Biochemist: The target is acyl carrier protein from Eubacteriales: MDRNEILNKLREIFSDKLKIVSNPEMVNESTNLSTDYNIDSMKVISLIVELEELFGISIDSEDITIETLTEVGKLITFIENGK

The starting nanobody, numbered sequentially like the target, is: QVQLVESGGGLVQAGGSLRLSCAASGNLNGIQIMGWYRQTPGSQRELVATISSINGIFAGNTNYVDSVKGRFTISGDNAKNTVYLQMSSLKPEDTAVYYCNLLNIPAITRRIGLYWGQGTQVTVSS

Folding the sequences together gives this model.
Amino acid sequence: MDRNEILNKLREIFSDKLKIVSNPEMVNESTNLSTDYNIDSMKVISLIVELEELFGISIDSEDITIETLTEVGKLITFIENGK
Amino acid sequence: QVQLVESGGGLVQAGGSLRLSCAASGNLNGIQIMGWYRQTPGSQRELVATISSINGIFAGNTNYVDSVKGRFTISGDNAKNTVYLQMSSLKPEDTAVYYCNLLNIPAITRRIGLYWGQGTQVTVSS
């Protein structure tokens, strides 16, 4: 899965599942969910659940920081390097 | 390493009450969000309620899904590292497996920990 495909799936999660983004097309690799969209801790839990389900990754054993999770470019790199 | 143990589920008649508990073990610092999700067969997990803490100390910031407001209360016991869900005015549609969870964001490392309990069955008969 290439970076653009990952980005498009993240846009769907942010818009349709988490409902934190009204215009998913504005989301790009420089987007920060904390500062640009005020993601709260409950939405962080939902995000992790959606990522594990969609990309088949396990975050509970991964070395991911909250910053990596909420900075879209870093998150794409994390997903791209994961299985 | 954090472990979560739920208890308190069971069978109850509509209109009745149950109290779920979730005991957390392990070393906690930074920010914690503990809460309850529930799931019926064939559905995704649904948020029920959350409570936040700092360095394992519950400060009373709570949130509820609309369908349980006024009927369910989440609370914490600092001495026991335990979160409770007091469920009252139970309805058949509250029937589900209830999962405790914990999100931990340590103050220094900021490496996320997300932990789930084993689940406890709540069955509300009509």

Structural biologist: All the structures and outcomes here are computed rather than measured, so they are plausible but unverified.

Biochemist: The first round makes three replacements in the binder: I to T at position 33, R to N at position 111 and I to K at position 112. In CDR1, I33 rests on the target's S41. In CDR3, R111 grazes target residues D63 to T65, while I112 contacts T65, I66 and L69 and hydrogen-bonds to I64, backbone to backbone. Is predicted binding diminished?

Structural biologist: Yes, greatly, and no reliable binding position emerges. Lysine probably brings a charge into a hydrophobic patch, though the other replacements may contribute. The starting design remains the parent, our best so far.

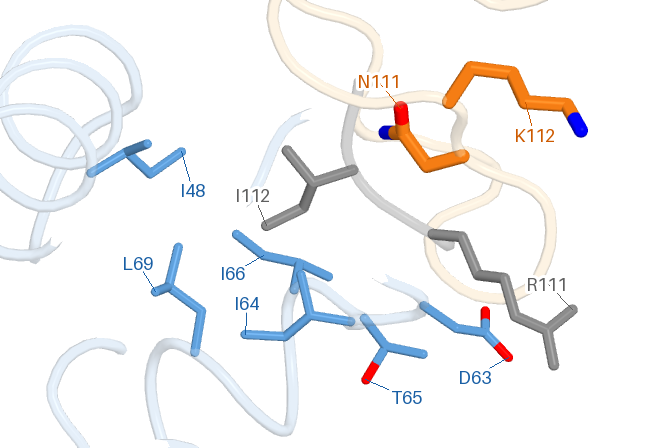
I112K and R111N, laid onto the parent's pose near target D63 to I66 and L69, with old side chains gray, new ones orange and target residues blue. Throughout, dashed lines are the polar contacts of just the one model drawn; only those that persist from model to model count as bonds in the text.

Biochemist: Next come T to V at position 50, R to S at position 110 and I to E at position 112. T50, in CDR2, brushes the target's M42. R110, in CDR3, lies against target I66 and E67, with a backbone hydrogen bond to I66 and a salt bridge to E67. Is this variant predicted to be the better binder?

Structural biologist: No, predicted far worse, with no convincing complex. Serine cannot form that salt bridge, and glutamate probably suits the hydrophobic patch no better than lysine. The parent stands.

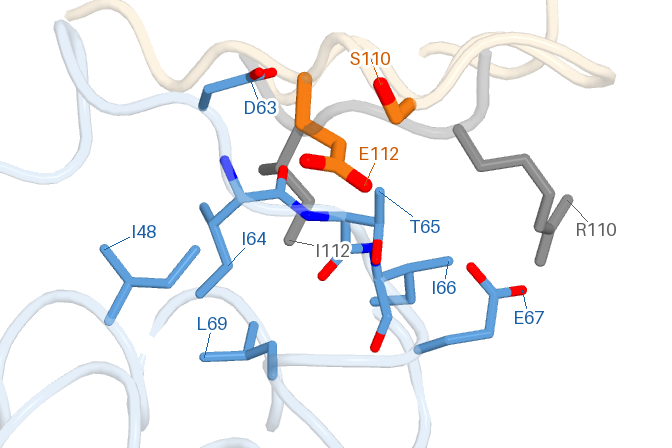
I112E and R110S, laid onto the parent's pose near target I64 to E67 and L69.

Biochemist: Which direction does predicted affinity move with A to F at position 107, a CDR3 site without lasting target contact, and I to V at position 112?

Structural biologist: Upward, and this becomes the parent. V112 keeps the backbone bond to I64 and nestles against the target's I59 and I66, while binder R110 gains contact with T65. Valine is smaller but still branched and hydrophobic, which may let the loop settle better. F107 stays off the target, although an indirect effect is possible.

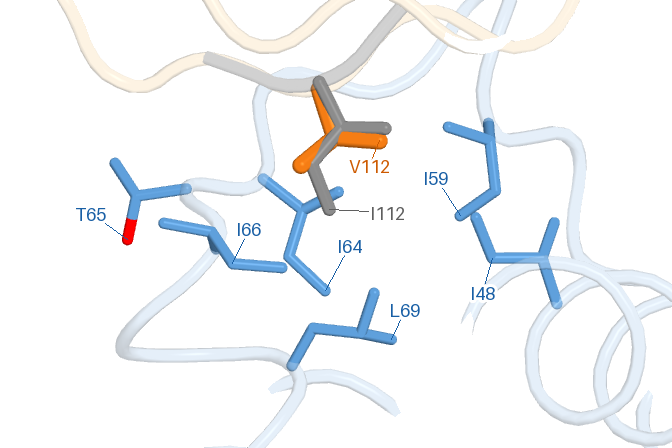
I112V with target I59, I64, T65, I66 and L69.

Biochemist: In CDR3, I105 leans on the target's I66, and G113 skims its I59. Can you tell me whether I to Q at position 105 with G to Q at position 113 improves or worsens modelled binding?

Structural biologist: It worsens it sharply, leaving the binder's placement uncertain. Glutamine may be too polar a partner for I66, or a side chain at 113 may disturb the loop. Neither is kept.

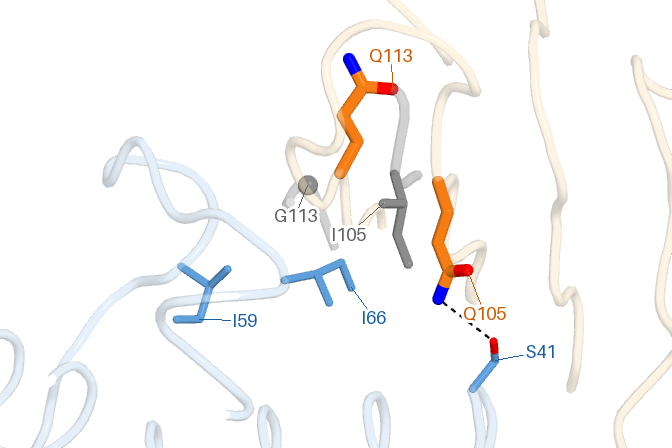
I105Q and G113Q with target S41, I59 and I66.

Biochemist: Now take M to V at position 34, N to D at position 55 and L to R at position 114. The first two have no steady partner on the target, while L114, in CDR3, covers its I45 and I48. Is predicted binding diminished?

Structural biologist: Yes, severely, with no dependable docking, so the parent stays. Arginine is the likeliest cause, since it offers a charged group to two isoleucines on a target helix.

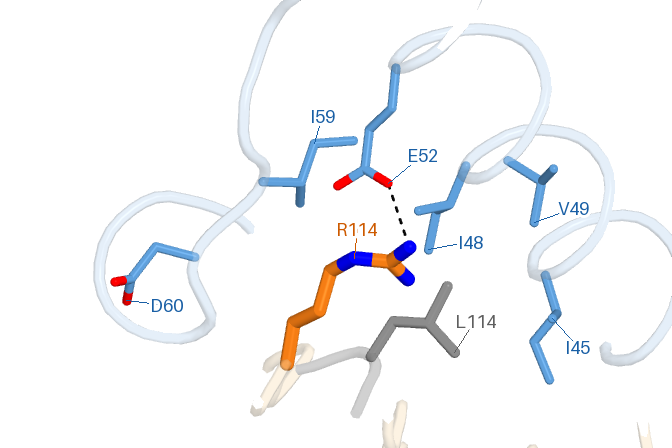
L114R with target I45, I48, V49 and E52.

Biochemist: What about L to K at position 103, R to L at position 110 and R to S at position 111? L103, in CDR3, sits on the target's V44 and I45. In this parent, R110 pairs with E67 and R111 with D63. Is the variant predicted to bind better?

Structural biologist: No, far worse, and no trustworthy arrangement appears. It removes both salt bridges and brings a charge to a hydrophobic surface, and either could be responsible. All three are dropped.

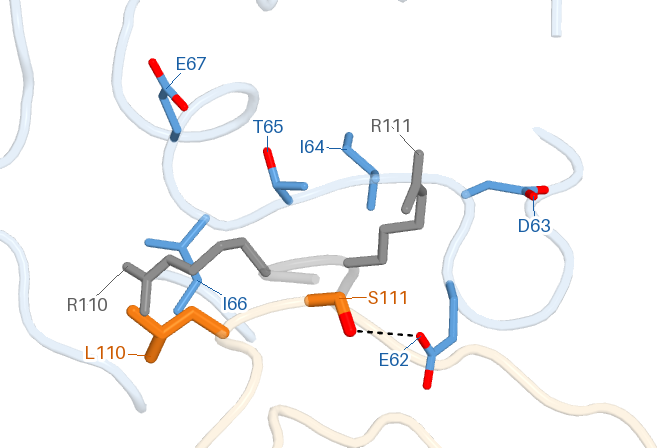
R110L and R111S with target E62 to E67.

Biochemist: The next round has N to Y at position 29, G to S at position 113 and L to R at position 114. N29 is clear of the target, G113 is beside I59, and L114 is on I45 and I48. Which way does predicted affinity move?

Structural biologist: Steeply downward, without a well-defined complex, so nothing carries forward. Arginine at 114 gives the same result in different company, which strengthens the suspicion against it.

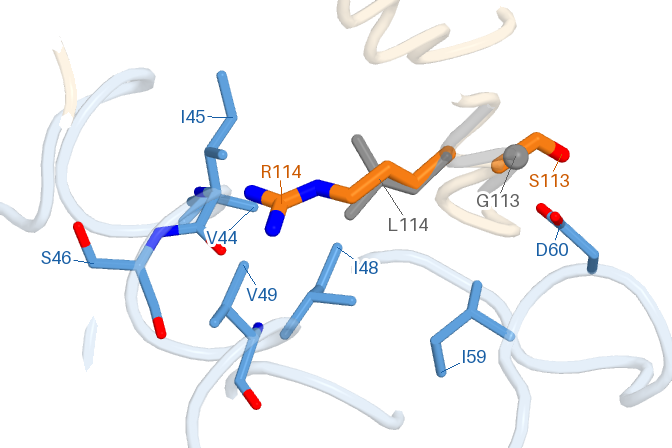
L114R and G113S, laid onto the parent's pose near target I45, I48, I59 and D60.

Biochemist: Consider T to I at position 50, R to I at position 110 and L to P at position 114, changing the residues beside target M42, E67 and I48, respectively. Does that improve or worsen computed binding?

Structural biologist: It worsens it greatly, and the binder has no clear position. Isoleucine cannot pair with E67, and proline restricts the backbone while lacking leucine's reach, so hydrophobicity alone is probably insufficient. The parent is unchanged.

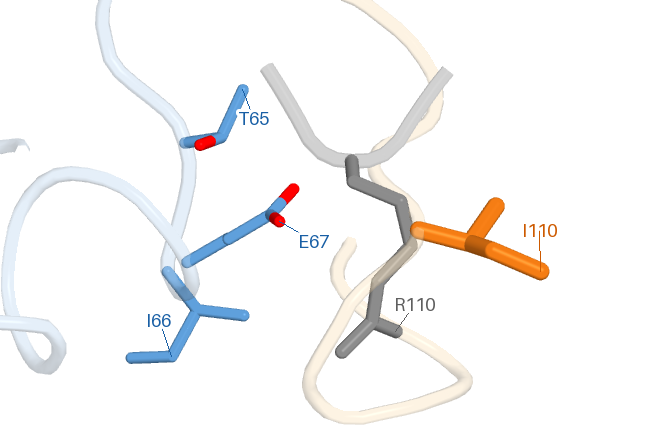
R110I with target T65, I66 and E67.

Biochemist: L103 meets the target's V44 and I45, and I105 meets its I66. Is predicted binding diminished by L to W at position 103 with I to F at position 105?

Structural biologist: Yes, heavily. No credible complex forms, and both are discarded. The rings are hydrophobic, but one or both may be too bulky and rigid for spaces that suit aliphatic side chains.

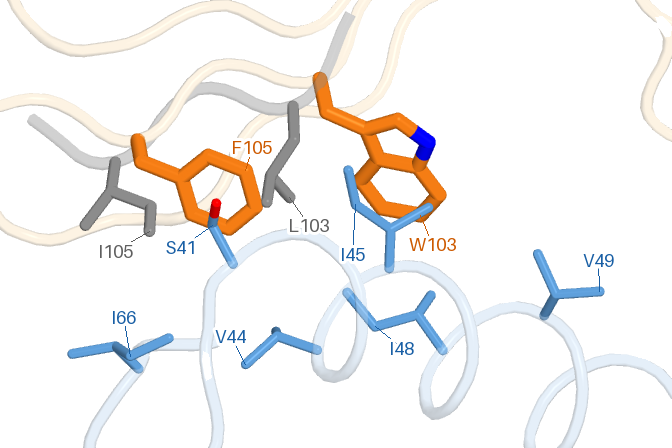
L103W and I105F with target V44, I45, I48 and I66.

Biochemist: Then come V to P at position 112 and L to K at position 114. V112 touches target I59 and I66 and bonds to the I64 backbone, while L114 covers I45 and I48. Is this predicted to be the better binder?

Structural biologist: No, much worse, with the docking unresolved. Proline has no amide hydrogen to donate, which may spoil the backbone pairing, and lysine presumably shares arginine's drawback at 114. We keep the parent.

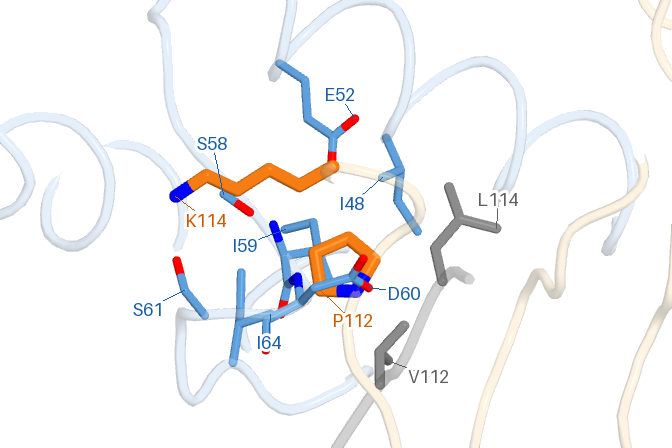
V112P and L114K, laid onto the parent's pose near target I48, I59 and I64.

Biochemist: Where does predicted affinity go with I to V at position 54, R to G at position 110 and G to S at position 113? I54 is away from the target, R110 lies along T65 to E67, and G113 skims I59.

Structural biologist: Downward, so the parent stays, although a complex does form. G110 retains the backbone bond to I66 but loses the side-chain contacts, and S113 grazes D60. Binder Y37 gains a hydrogen bond to S46, and V112 reaches L69. The E67 salt bridge therefore seems helpful without being essential for docking.

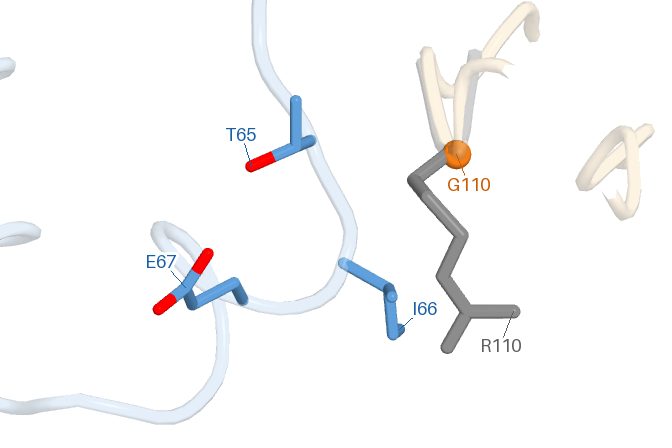
R110G with target T65, I66 and E67.

Biochemist: Take R to K at position 110, G to D at position 113 and L to I at position 114, where the parent faces target E67, I59 and the I45 and I48 pair, respectively. Is modelled binding improved or worsened?

Structural biologist: Greatly worsened, and none is kept. K110 holds the backbone bond to I66 but, despite its charge, makes no salt bridge. D113 has no steady contact, and I114 touches I48 and D60 but loses I45. Binder V112 picks up T65. Side-chain shape and reach probably matter, and aspartate may also be repelled by this acidic loop.

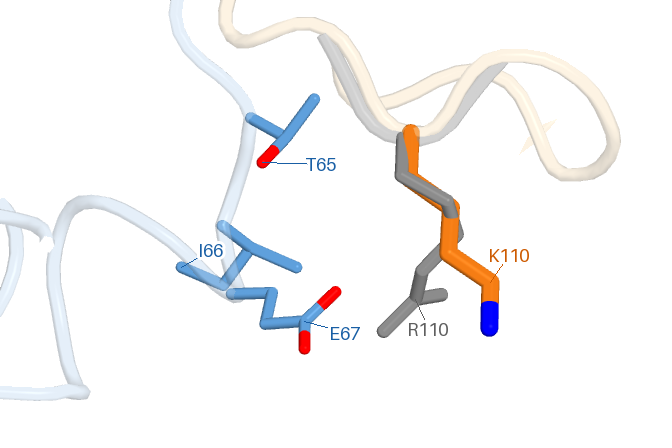
R110K with target T65, I66 and E67.

Biochemist: Next are I to M at position 33, L to I at position 103 and L to Y at position 114. The old residues touch target S41, V44 with I45, and I45 with I48, respectively. Is predicted binding diminished?

Structural biologist: Yes, and the parent stands. M33 and I103 keep those partners. Y114 holds I48 and forms a backbone hydrogen bond to S61, but loses I45. Binder V112 gains a backbone bond to E62, and Y115 meets S61. These additions may not make up for leucine's fit on the helix.

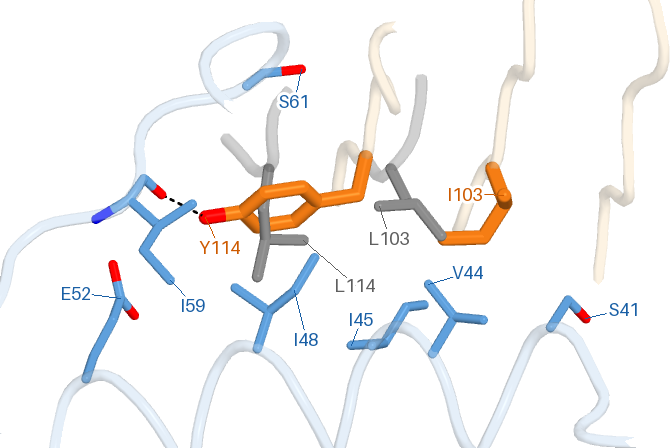
L114Y and L103I with target V44, I45, I48 and S61.

Biochemist: R110 and R111 form salt bridges with the target's E67 and D63. With R to E at position 110 and R to E at position 111, is the variant predicted to bind better?

Structural biologist: No, far worse, and it finds no reliable placement. Reversing both charges probably turns attraction to the acidic loop into repulsion. Both arginines stay.

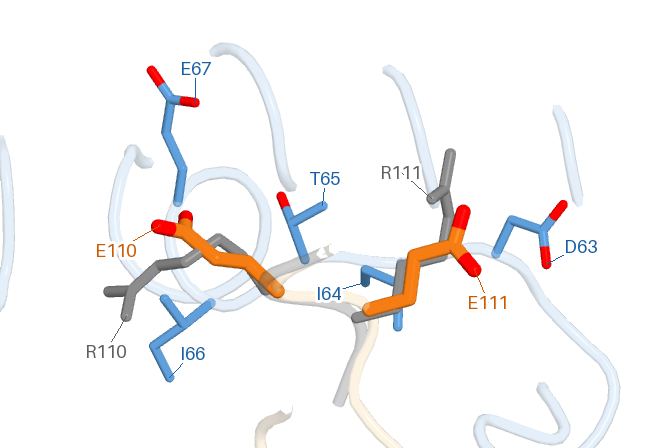
R110E and R111E with target D63 to E67.

Biochemist: Which direction does predicted affinity take with M to V at position 34, T to M at position 50 and Y to R at position 115? M34 has no lasting target contact, T50 brushes M42, and Y115, in CDR3, brushes D60.

Structural biologist: Upward, and all three enter the parent. M50 presses against M42, R115 hydrogen-bonds to the D60 backbone, and V34 stays off the target. Binder I33 gains M42, Y37 gains V49 and L103 gains I48, while L47 and N63 lose M42 and R110 loses T65. Arginine plausibly suits the acidic surroundings, but the credit cannot be divided.

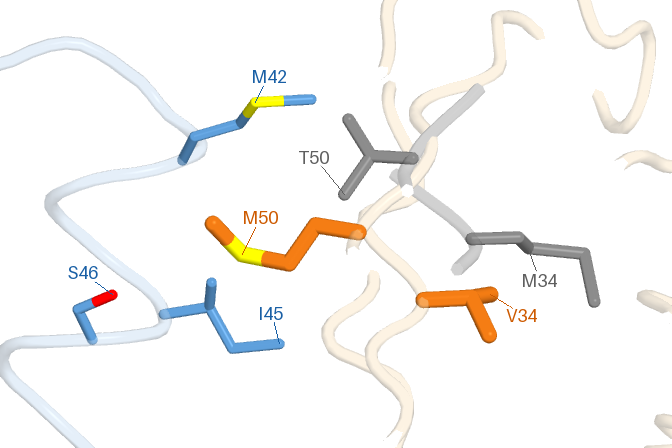
T50M and M34V with target M42, I45 and S46.

Biochemist: Now we have M to T at position 50, S to D at position 52 and G to L at position 56, all in CDR2. M50 rests on target M42, S52 only grazes it, and G56 has no steady partner. Does this improve or worsen predicted binding?

Structural biologist: It improves it, giving a new parent. D52 hydrogen-bonds to the target's S41, T50 still contacts M42, and L56 stays clear. Binder L47 and N63 regain M42, I33 trades M42 for V44, L103 loses V44 and L114 loses V49. A carboxylate is a good acceptor for a serine hydroxyl, which may explain the gain. Methionine at 50 appears dispensable.

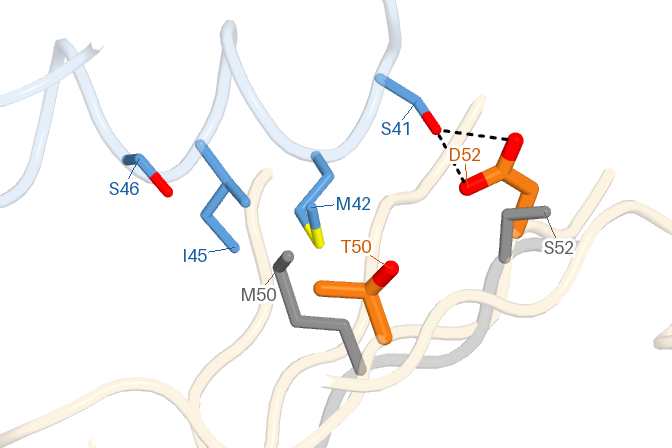
M50T and S52D with target S41, M42, I45 and S46.

Biochemist: In CDR3, N101 lightly touches the target's I45 and V49, and G113 skims I59, D60 and E62. Is predicted binding diminished with N to F at position 101 and G to L at position 113?

Structural biologist: Yes, so neither is kept. F101 lies on I45, but binder I33 and L103 lose that residue, and binder Q44 loses E53. L113 only grazes D60. The ring may displace existing contacts, or the loop may need glycine's flexibility.

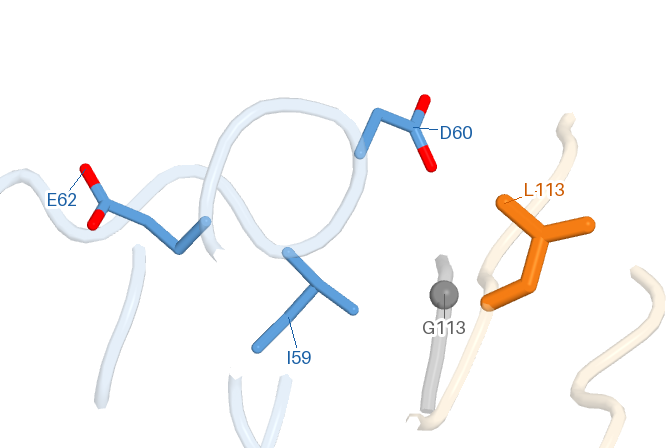
G113L with target I59, D60 and E62.

Biochemist: Which design is best overall, then?

Structural biologist: The current parent, predicted to bind far better than the start, with a confidently modelled interface. It carries M to V at position 34, S to D at position 52, G to L at position 56, A to F at position 107, I to V at position 112 and Y to R at position 115.

Its sequence is: QVQLVESGGGLVQAGGSLRLSCAASGNLNGIQIVGWYRQTPGSQRELVATIDSINLIFAGNTNYVDSVKGRFTISGDNAKNTVYLQMSSLKPEDTAVYYCNLLNIPFITRRVGLRWGQGTQVTVSS

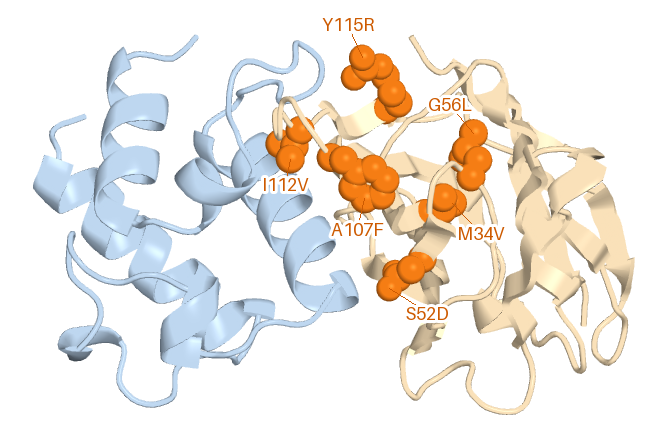
The final complex, with the target pale blue, the binder pale orange and side chains that differ from the start as orange spheres.

Biochemist: What does this target want from a binder?

Structural biologist: The predictions favor moderately sized aliphatic side chains on its hydrophobic surface: binder I33, L103 and L114 around V44, I45 and I48, and I105 and V112 against I66. Binder L47, T50 and N63 surround M42, while Y37 and W116 cover V49.

Around that core, they favor an acceptor at binder position 52 for S41, and arginines at 110, 111 and 115 along the acidic stretch from D60 to E67. Backbone hydrogen bonds from binder 110, 112 and 114 to target I66, I64 and I59 anchor CDR3.

They disfavor charges at binder positions 103, 112 and 114, proline at 112 or 114, large rings at 103 and 105 together, and replacing R110 or G113. Since every round combines replacements, each preference at a single position remains an inference.